The target, a carboxypeptidase regulatory-like domain-containing protein from a Planctomycetales bacterium: MNQRAHRAWWCCVVVCLIASACGKAEYGEKGVVVRGRIVQNGEPLPLDRPDVGLGVVELKLIPQGANDPMDFASARGDGKFEFIGEGQGVKPGTYRLAVLHYKSGPGTDELQGKLDETNTQITLTVPADQMGDAYDAGDVELSEHLQ

The binder, a nanobody, as it stands at the outset: QVQLVESGGGSVQAGGSLRLSCAASGNTRRIIDVGWFRQAPGKEREGVAALRVKIDAPYYADSVKGRFTVSLDNAKNTVYLQMNSLKPEDTALYYCAADTNNGPFGSLDEKDYNYWGQGTQVTVSA

The predicted pose of the binder on its target:
């Protein structure tokens, strides 16, 4: 009785000290920031007035086997994008990448839904060895995934 | 569950400005879109502005483009509707609404929104 109470007390102290040290790495340890660039035939998708938020390339990151996106991003006028999850990146694993090209704002996807969350066959594998860091997927060439 | 509370309504003379707030609480991480709607007496409720909050991408009805601006404060879970150059025709009960079902980006169709606030009155006098 007394020995178990004393050991439990020491274990709690050790656990608290370890937890304090782990809290220091909060920003970088919870996932992988995923970067890349969307291109079609080597060029970013054209956008009307992206400087005022009119045209946008919307990206949805969908865990393999899931129906719902877990993260969203936009590609900029240079095609670059960044998925940050809830702020510290996404969990390692395989994802489908949906791409919607709203050249002049919502209403018309210039890709005609061919790469939406239902139809996309683009996959990204987020490596586990980049936890607490960033992963650059490089150029994602849409022409390879369009008929 | 998501709860939405509008505030910031009031009376103003034509040409004036008001800022409406839509404070979200509950399971706010599931919110994909926030829409602003309005209903004038005797009229159908109409979409005014939408924001895909996850990518900070807005869309506006033609009747308010250039006068109204939607914005997000993530730290406060609050979406704003800044209304400038107000006209008597803008007099209405204003609602915020949320979509948690990944509906169409930029939708001004109320059927695409599954959570609703109770509304805040805006009155613009000539």
């Amino acid at each position: 009785m007394n020995q178990r109470a004393h050991r439990a007390w020491w274990c709690c102290v050790v656990v608290c000290l370890i937890a304090s040290a782990c809290g220091k790495a909060e920003y970088g340890e919870k996932g992988v920031v995923v970067r890349g660039r969307i291109v079609q035939n080597g060029e970013p998708l054209p956008l009307d007035r992206p400087d005022v938020g009119l045209g946008v390339v919307e990206l949805k990151l969908i865990p393999q086997g899931a129906n719902d996106p877990m993260d969203f991003a936009s590609a900029r006028g240079d095609g670059k994008f960044e998925f940050i999850g809830e702020g510290q990146g996404v969990k390692p694993g395989t994802y489908r990448l949906a791409v919607l090209h709203y050249k002049s704002g919502p209403g018309t996807d210039e890709l005609q839904g061919k790469l939406d969350e239902t139809n996309t066959q683009i996959t990204l594998t987020v490596p586990a060895d980049q936890m607490g860091d960033a992963y650059d997927a490089g150029d994602v060439e849409l022409s390879e995934h369009l008929q | 569950q998501v709860q939405l509370v509008e505030s910031g309504g009031g009376s103003v003379q034509a040409g004036g400005s008001l800022r409406l707030s839509c404070a979200a609480s509950g399971n706010t991480r599931r919110i994909i879109d926030v829409g602003w709607f309005r209903q004038a007496p005797g009229k159908e409720r109409e979409g005014v502005a939408a924001l895909r909050v996850k990518i900070d991408a807005p869309y506006y009805a033609d009747s308010v483009k250039g006068r109204f601006t939607v914005s997000l404060d993530n730290a406060k879970n609050t979406v704003y509707l800044q209304m400038n150059s107000l006209k008597p025709e803008d007099t209405a009960l204003y609602y915020c609404a949320a979509d948690t079902n990944n509906g169409p980006f930029g939708s001004l169709d109320e059927k695409d929104y599954n959570y609703w606030g109770q509304g805040t009155q805006v009155t613009v006098s000539a």

The nanobody reaches the target with its three variable loops, CDR1, CDR2 and CDR3. Both chains are numbered sequentially from the first residue shown. On the target, the site is a patch of strands edged by loops. Phe72, Ala73, Ser74 and Val56 offer nonpolar or small surface on the strands; Glu58, Lys60 and Asp71 add charge. Tyr102 lies on another strand, while Pro69, Gly85, Glu86, Pro106 and Glu117 sit in loops.

In CDR1, the binder's Arg29 forms a salt bridge with the target's Glu86, and Ile32 packs against Phe72. In CDR2, Arg52 pairs with Glu58 but lies near the like-charged Lys60, Lys54 and Ile55 cover Phe72, and Tyr59 meets Pro106. In CDR3, Asn102 hydrogen-bonds to Lys60 and Glu117, and Phe105 packs among Val56, Tyr102 and Pro106.

The structures are models, and every effect on binding described here rests on a calculated interface score, not on a laboratory measurement. The design above is the first incumbent; each candidate is compared with the incumbent of its moment.

## Gly106 to Leu

Gly106, in the binder's CDR3, has no side chain and only grazes the target's Pro106. The mutation to Leu offers a greasy side chain to that proline. Does the added surface help?

Prediction: the candidate scores below the incumbent, which stays. Leu106 does pack against Pro106, and Lys54 even gains a salt bridge with Asp71, while Ile55 loses its contact with Glu58. The contacts alone do not account for the drop; one inference is that the loop benefits from glycine's flexibility.

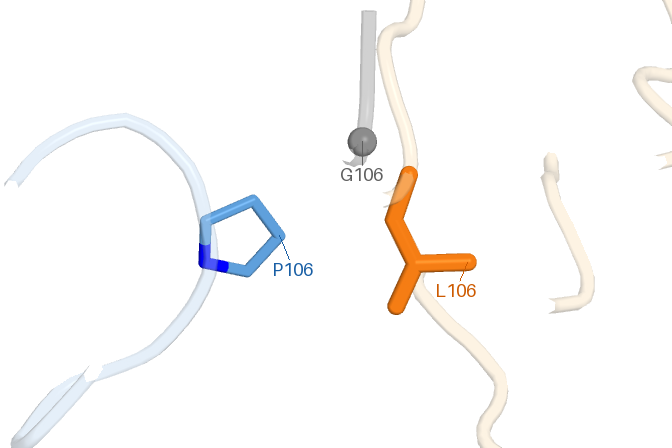
Gly106 to Leu beside the target's Pro106, with the old side chain in gray, the new one in orange and the target's residue in blue. In every panel, a dashed line is a polar contact in that particular model; the text goes by what most predictions agree on, which may be fewer bonds.

## Arg52 to Tyr, Ile55 to Tyr, Phe105 to Arg

Three mutations arrive together. In CDR2, Arg52 holds Glu58 by a salt bridge and Ile55 packs on Glu58, Phe72, Ala73 and Ser74. In CDR3, Phe105 fills the space between Val56, Tyr102 and Pro106. Can two tyrosines and a relocated positive charge do these jobs?

Prediction: this candidate is expected to be a much weaker binder, so the incumbent remains. The model does not settle on a trustworthy placement, leaving no new contacts to interpret. Losing the Arg52 charge pair and placing a charge where Phe105 was may both hurt, but the three effects cannot be separated.

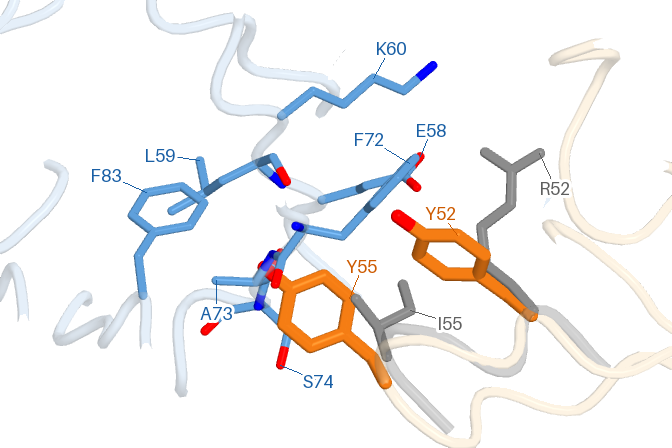
Arg52 to Tyr and Ile55 to Tyr, laid onto the earlier design's pose, near the target's Glu58, Lys60, Phe72, Ala73 and Ser74.

## Ile55 to Phe

Ile55 sits in CDR2 against the target's Phe72, Ala73 and Ser74, also touching Glu58. Phe keeps the position nonpolar but is larger and flat. Is greasiness enough here, or does shape matter too?

Prediction: the mutation is computed to be strongly unfavorable, and the incumbent is kept. The modelled complex has no dependable arrangement, so Phe55 cannot be assigned contacts. Since the nonpolar character is preserved, the likelier problem is the bulk of the ring.

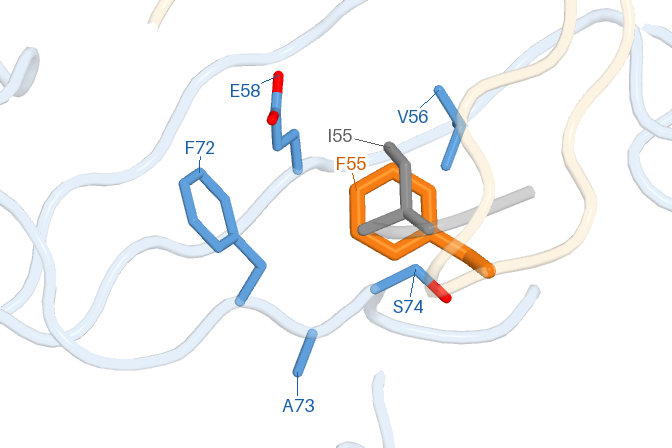
Ile55 to Phe, with the target's Val56, Glu58, Phe72, Ala73 and Ser74.

## Lys54 to Phe

Next to Ile55, Lys54 lies along the target's Phe72 using the carbon chain of its side chain. The mutation to Phe would set one aromatic ring near another and remove a positive charge. Is that a better match for Phe72?

Prediction: far from improving the interface, the candidate is predicted to be severely damaging, and the incumbent stands. Again the predicted placement is too uncertain to read contacts from it. A broad, rigid ring may be harder to fit here than lysine's slim chain.

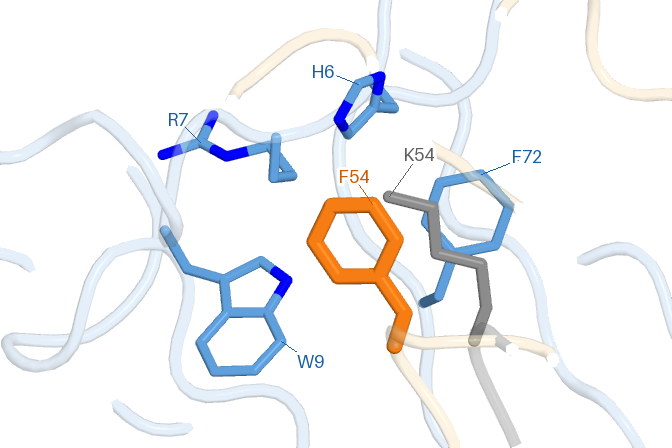
Lys54 to Phe, with the target's His6, Arg7, Trp9 and Phe72.

## Tyr59 to Glu

Tyr59, at the far end of CDR2, rests its ring on the target's Pro106. Glu is smaller, flexible and negatively charged. Can it replace an aromatic side chain against a proline?

Prediction: the candidate is expected to be a weaker binder, and the incumbent holds its place. Glu59 still packs on Pro106, so the contact survives in name. The probable loss is in its quality: a charged side chain gives a nonpolar proline less suitable surface than an aromatic ring.

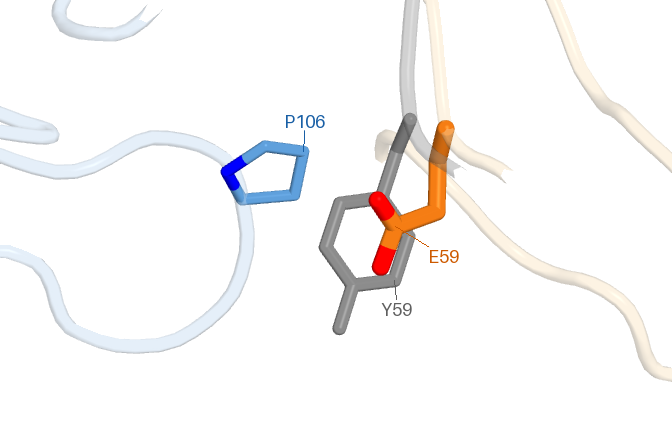
Tyr59 to Glu beside the target's Pro106.

## Lys54 to Val

Position 54 returns with a different replacement. In the incumbent, Lys54 packs on the target's Phe72 but its charge has no partner there. Val is short, branched and uncharged. What happens when the charge goes but the bulk of an aromatic ring does not arrive?

Prediction: the mutation is computed to be favorable, and this candidate becomes the incumbent. Val54 keeps the packing on Phe72, although Asn102 in CDR3 gives up its contact with Pro69. A reasonable inference is that a compact nonpolar side chain suits Phe72 better than a lysine whose charge is unpaired.

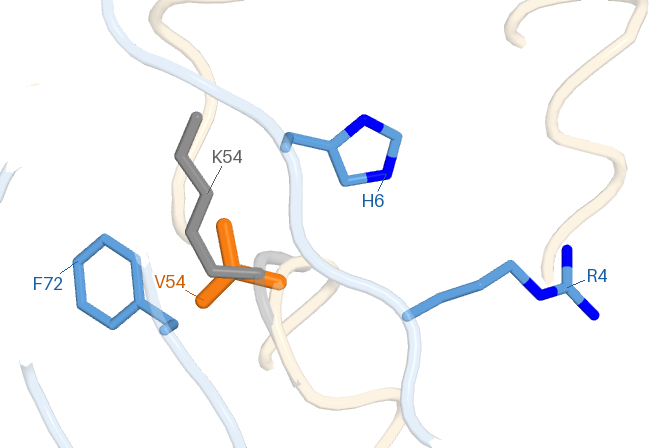
Lys54 to Val, with the target's Arg4, His6 and Phe72.

## Phe105 to Tyr

With Val54 in place, attention moves to CDR3. Phe105 packs among the target's Val56, Tyr102 and Pro106. Tyr keeps the ring and adds a hydroxyl group. Is that polar group a burden or a benefit?

Prediction: the candidate scores above the incumbent and replaces it. Tyr105 packs on the same three residues, while the binder as a whole shifts somewhat on the target. No new hydrogen bond appears, so the listed contacts do not explain the gain; perhaps the site simply accommodates a ring with a polar edge.

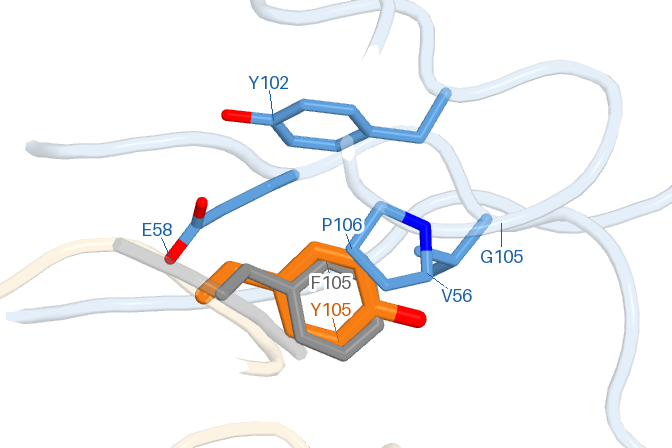
Phe105 to Tyr, with the target's Val56, Glu58, Tyr102, Gly105 and Pro106.

## Ile55 to Leu

Ile55 still covers the target's Glu58, Phe72, Ala73 and Ser74, now beside Val54. Leu has the same number of atoms and is just as greasy, but it branches at a different point. Are the two interchangeable?

Prediction: in this setting the mutation is predicted to be very damaging, and the incumbent is retained. The binder shifts, and Leu55 packs on Val56, Glu58 and Ser74, with its backbone hydrogen-bonding to Arg76. Contact with Phe72 and Ala73 is gone. The different branching may fit poorly beside Val54, though the size of the drop is not fully explained.

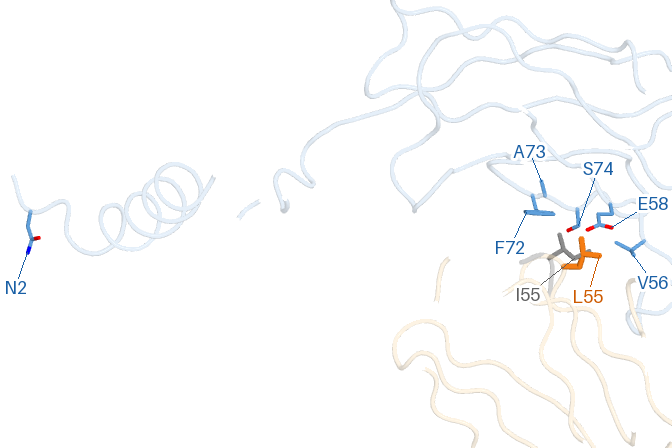
Ile55 to Leu, with the target's Asn2, Val56, Glu58, Phe72, Ala73 and Ser74.

## Asp56 to Gln

Asp56 follows Ile55 in CDR2 and makes no lasting contact with the target. Gln is longer and carries no charge. Can a residue that does not touch the target still matter?

Prediction: the candidate scores far below the incumbent, which therefore remains. No reliable placement emerges for the complex. Because Asp56 has no steady target contact to lose, the interface offers no explanation; an indirect effect on the loop is possible but not shown.

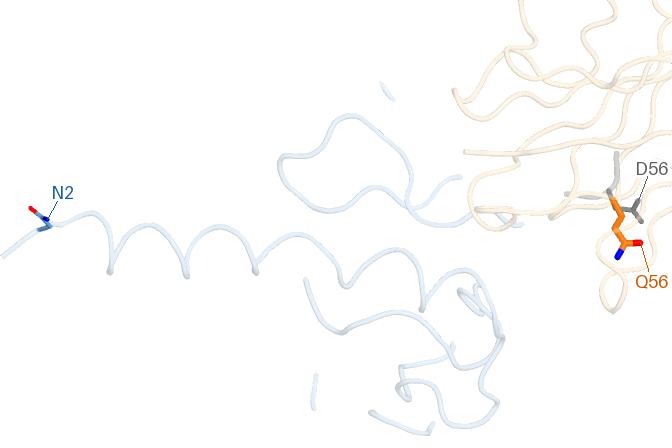
Asp56 to Gln, with the target's Asn2.

## Tyr105 to Glu

Tyr105, now part of the incumbent, packs on the target's Val56, Tyr102 and Pro106. Glu would remove the ring and bring a negative charge. Does this pocket accept polarity of that kind?

Prediction: the mutation is computed to be highly unfavorable; Tyr105 stays. The model loses confidence in how the partners fit together, so no contacts can be credited to Glu105. The likely cause is the exchange of an aromatic ring for a charge among largely nonpolar surfaces.

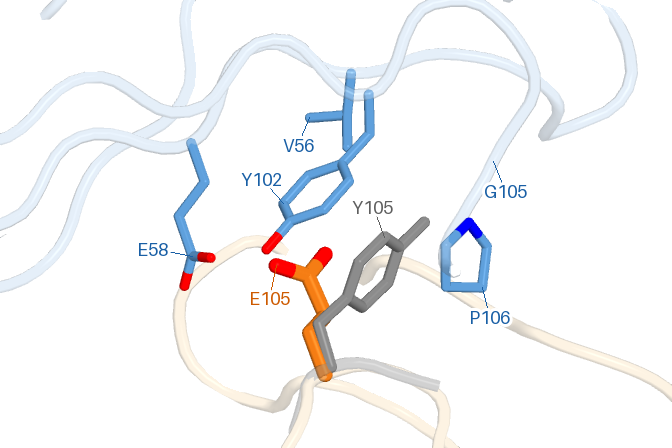
Tyr105 to Glu, laid onto the earlier design's pose, with the target's Val56, Glu58, Tyr102, Gly105 and Pro106.

## Gly106 to Glu

Beside Tyr105, Gly106 has only a marginal contact with the target's Pro106. This time the mutation brings a long, negatively charged side chain. Will the loop take it?

Prediction: a much weaker binder is expected, so the incumbent is unchanged. The complex has no well-defined modelled pose. As with Leu at this position, the loss of glycine's flexibility is a plausible cause, and a charge facing proline offers no obvious compensation.

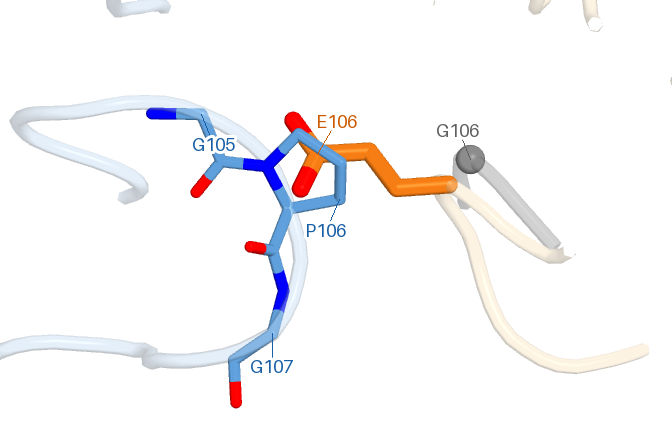
Gly106 to Glu, laid onto the earlier design's pose, with the target's Gly105, Pro106 and Gly107.

## Ile55 to Thr

Ile55 packs on the target's Glu58, Phe72, Ala73 and Ser74. Thr is also branched close to the backbone, but it is smaller and has a hydroxyl group. Is keeping the branch sufficient?

Prediction: the candidate is predicted to be severely damaging, and Ile55 is kept. The model gives no firm position from which to read Thr55's contacts. Reduced nonpolar surface over Phe72 and Ala73 is the simplest inference.

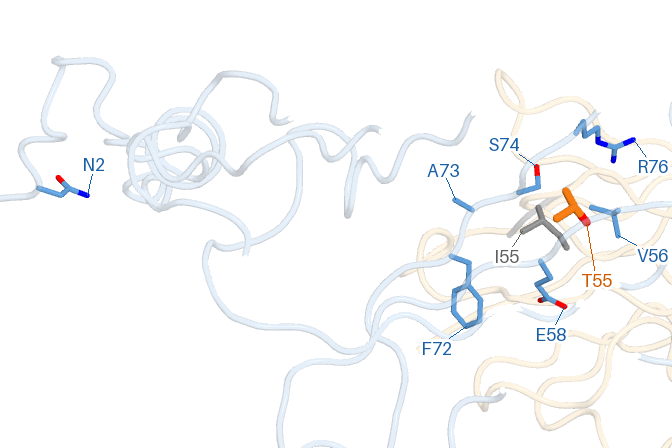
Ile55 to Thr, with the target's Asn2, Val56, Glu58, Phe72, Ala73, Ser74 and Arg76.

## Arg29 to Lys, Tyr59 to Arg, Tyr105 to Asp

These mutations touch all three loops. Arg29 packs on the target's Glu86, Tyr59 on Pro106, and Tyr105 on Val56, Tyr102 and Pro106. Lys preserves the charge at 29, whereas both tyrosines give way to charged residues. Can the interface absorb all three?

Prediction: the candidate scores far below the incumbent and is not carried forward. Its predicted complex is not defined well enough to yield contacts. Losing two aromatic side chains from nonpolar surroundings is a likely contributor, but nothing here isolates any one mutation.

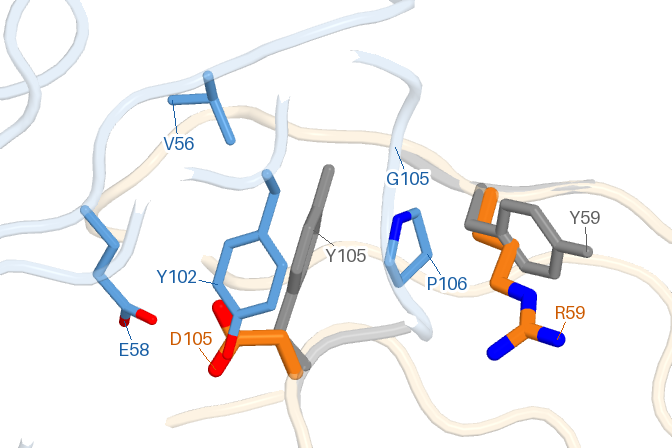
Tyr59 to Arg and Tyr105 to Asp, laid onto the earlier design's pose, with the target's Val56, Glu58, Tyr102, Gly105 and Pro106.

## Ile32 to Pro

Ile32, in CDR1, packs on the target's Phe72 from another side of the site. Pro is nonpolar too, but its ring restricts the backbone. Does the loop tolerate that restriction?

Prediction: the mutation is computed to be very unfavorable, leaving the incumbent as it was. No confident arrangement remains in which to see Pro32 against Phe72. The stiffened backbone, together with a smaller nonpolar side chain, is a plausible reason.

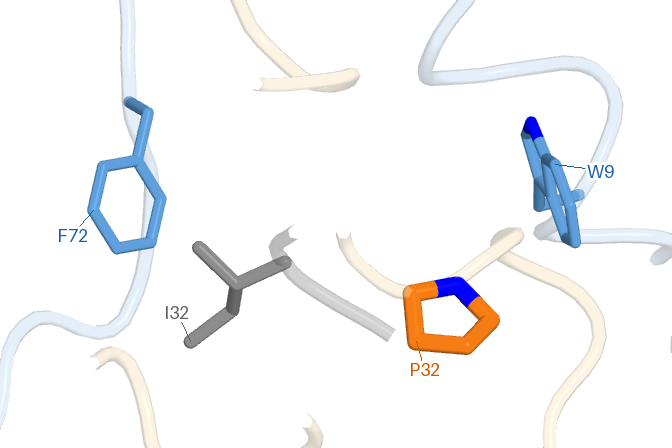
Ile32 to Pro, laid onto the earlier design's pose, with the target's Trp9 and Phe72.

## Val54 to Lys, Ile55 to Leu, Tyr113 to Trp

Val54 packs on the target's Phe72, and Ile55 on Glu58, Phe72, Ala73 and Ser74. Tyr113, in CDR3, has no steady target contact. This candidate restores Lys at 54, brings Leu to 55 and places a larger aromatic at 113. Do residues already seen separately behave differently in company?

Prediction: together, the mutations are predicted to be advantageous, and the candidate becomes the incumbent. The pose shifts. Lys54 now forms a salt bridge with Asp71, packs on Phe72 and hydrogen-bonds through its side chain to the backbone of Gly85. Leu55 packs on Glu58, Ala73 and Ser74, Asn102 regains Pro69, and Trp113 still touches nothing on the target. Lysine's newly paired charge is a likely contributor, but the gain belongs to the set.

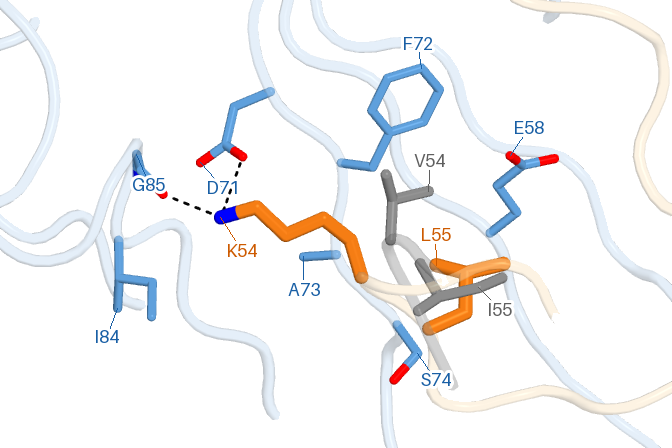
Val54 to Lys and Ile55 to Leu, with the target's Glu58, Asp71, Phe72, Ala73, Ser74, Ile84 and Gly85.

## Arg30 to Lys

Arg30 is the CDR1 neighbor of Arg29, but it has no steady contact with the target. Lys keeps the positive charge in a different shape. Does the exchange register at all?

Prediction: the mutation is tolerated, scoring about level with the incumbent, which is kept. Lys30 makes no steady target contact either. With charge preserved and no contact at stake, a neutral result is unsurprising.

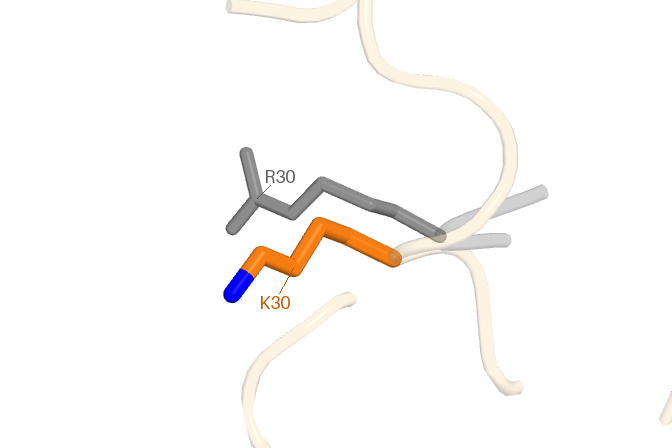
Arg30 to Lys, with no target residue close enough to be drawn.

## Asn102 to Asp

Asn102, in CDR3, hydrogen-bonds to the target's Lys60 and Glu117 and packs on Pro69 and Phe72. Asp is nearly the same size but negatively charged. Lys60 should welcome that charge; what of Glu117?

Prediction: the candidate is expected to bind about as strongly as the incumbent, and Asn102 stays. Asp102 forms a salt bridge with Lys60 and keeps its packing on Pro69 and Phe72, but its charge lies close to that of Glu117. Attraction on one side and repulsion on the other may roughly cancel.

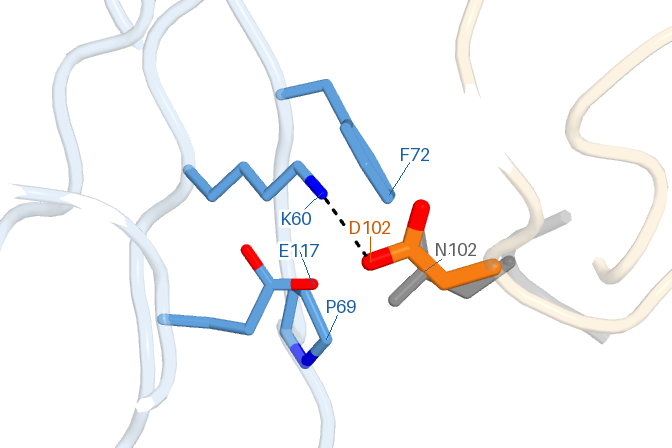
Asn102 to Asp, with the target's Lys60, Pro69, Phe72 and Glu117.

## What this target wants from a binder

The overall best is the incumbent carrying Lys54, Leu55, Tyr105 and Trp113. Lys54 matches the original residue, so three positions differ from the outset. It is predicted to be a far stronger binder than the original, with a confidently modelled interface.

The resulting nanobody: QVQLVESGGGSVQAGGSLRLSCAASGNTRRIIDVGWFRQAPGKEREGVAALRVKLDAPYYADSVKGRFTVSLDNAKNTVYLQMNSLKPEDTALYYCAADTNNGPYGSLDEKDWNYWGQGTQVTVSA

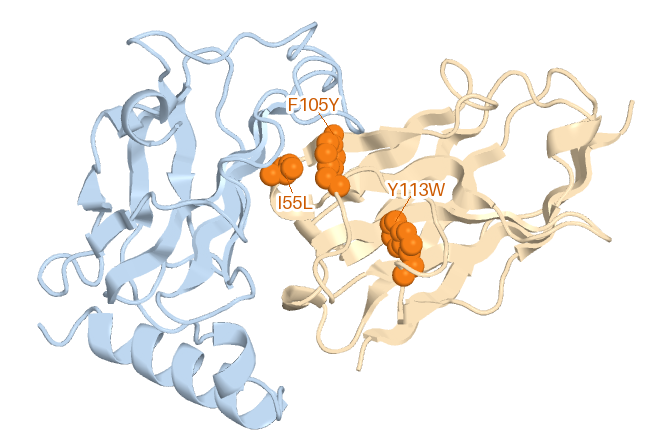
The whole final complex, with the target in pale blue, the binder in pale orange and the side chains that differ from the start as orange spheres.

The predictions favor a nonpolar center over the target's Phe72, Ala73 and Ser74. Binder position 55 needs a medium-sized aliphatic side chain: Phe and Thr fare badly, while Leu fails beside Val54 yet appears in the favorable set with Lys54 and Trp113. Position 54 accepts Val, or Lys when its charge meets Asp71; Phe is disfavored. At 32, Ile is favored over Pro.

Near Val56, Tyr102 and Pro106, position 105 calls for an aromatic residue, with Tyr ahead of Phe. Glu there is strongly disfavored, and Arg and Asp appear only in failing groups. Tyr at 59 is preferred to Glu, and Gly at 106 to Leu or Glu.

Around this center, charges should find opposite partners: Arg29 with Glu86, Arg52 with Glu58. Both pairs persist in the best design, but their replacements were only tried in groups, so their individual worth is unresolved. At 102, Asn and Asp look equivalent. Asp56 is best left alone despite having no steady contact, Arg30 can become Lys without evident cost, and the separate effect of Trp113 remains unknown.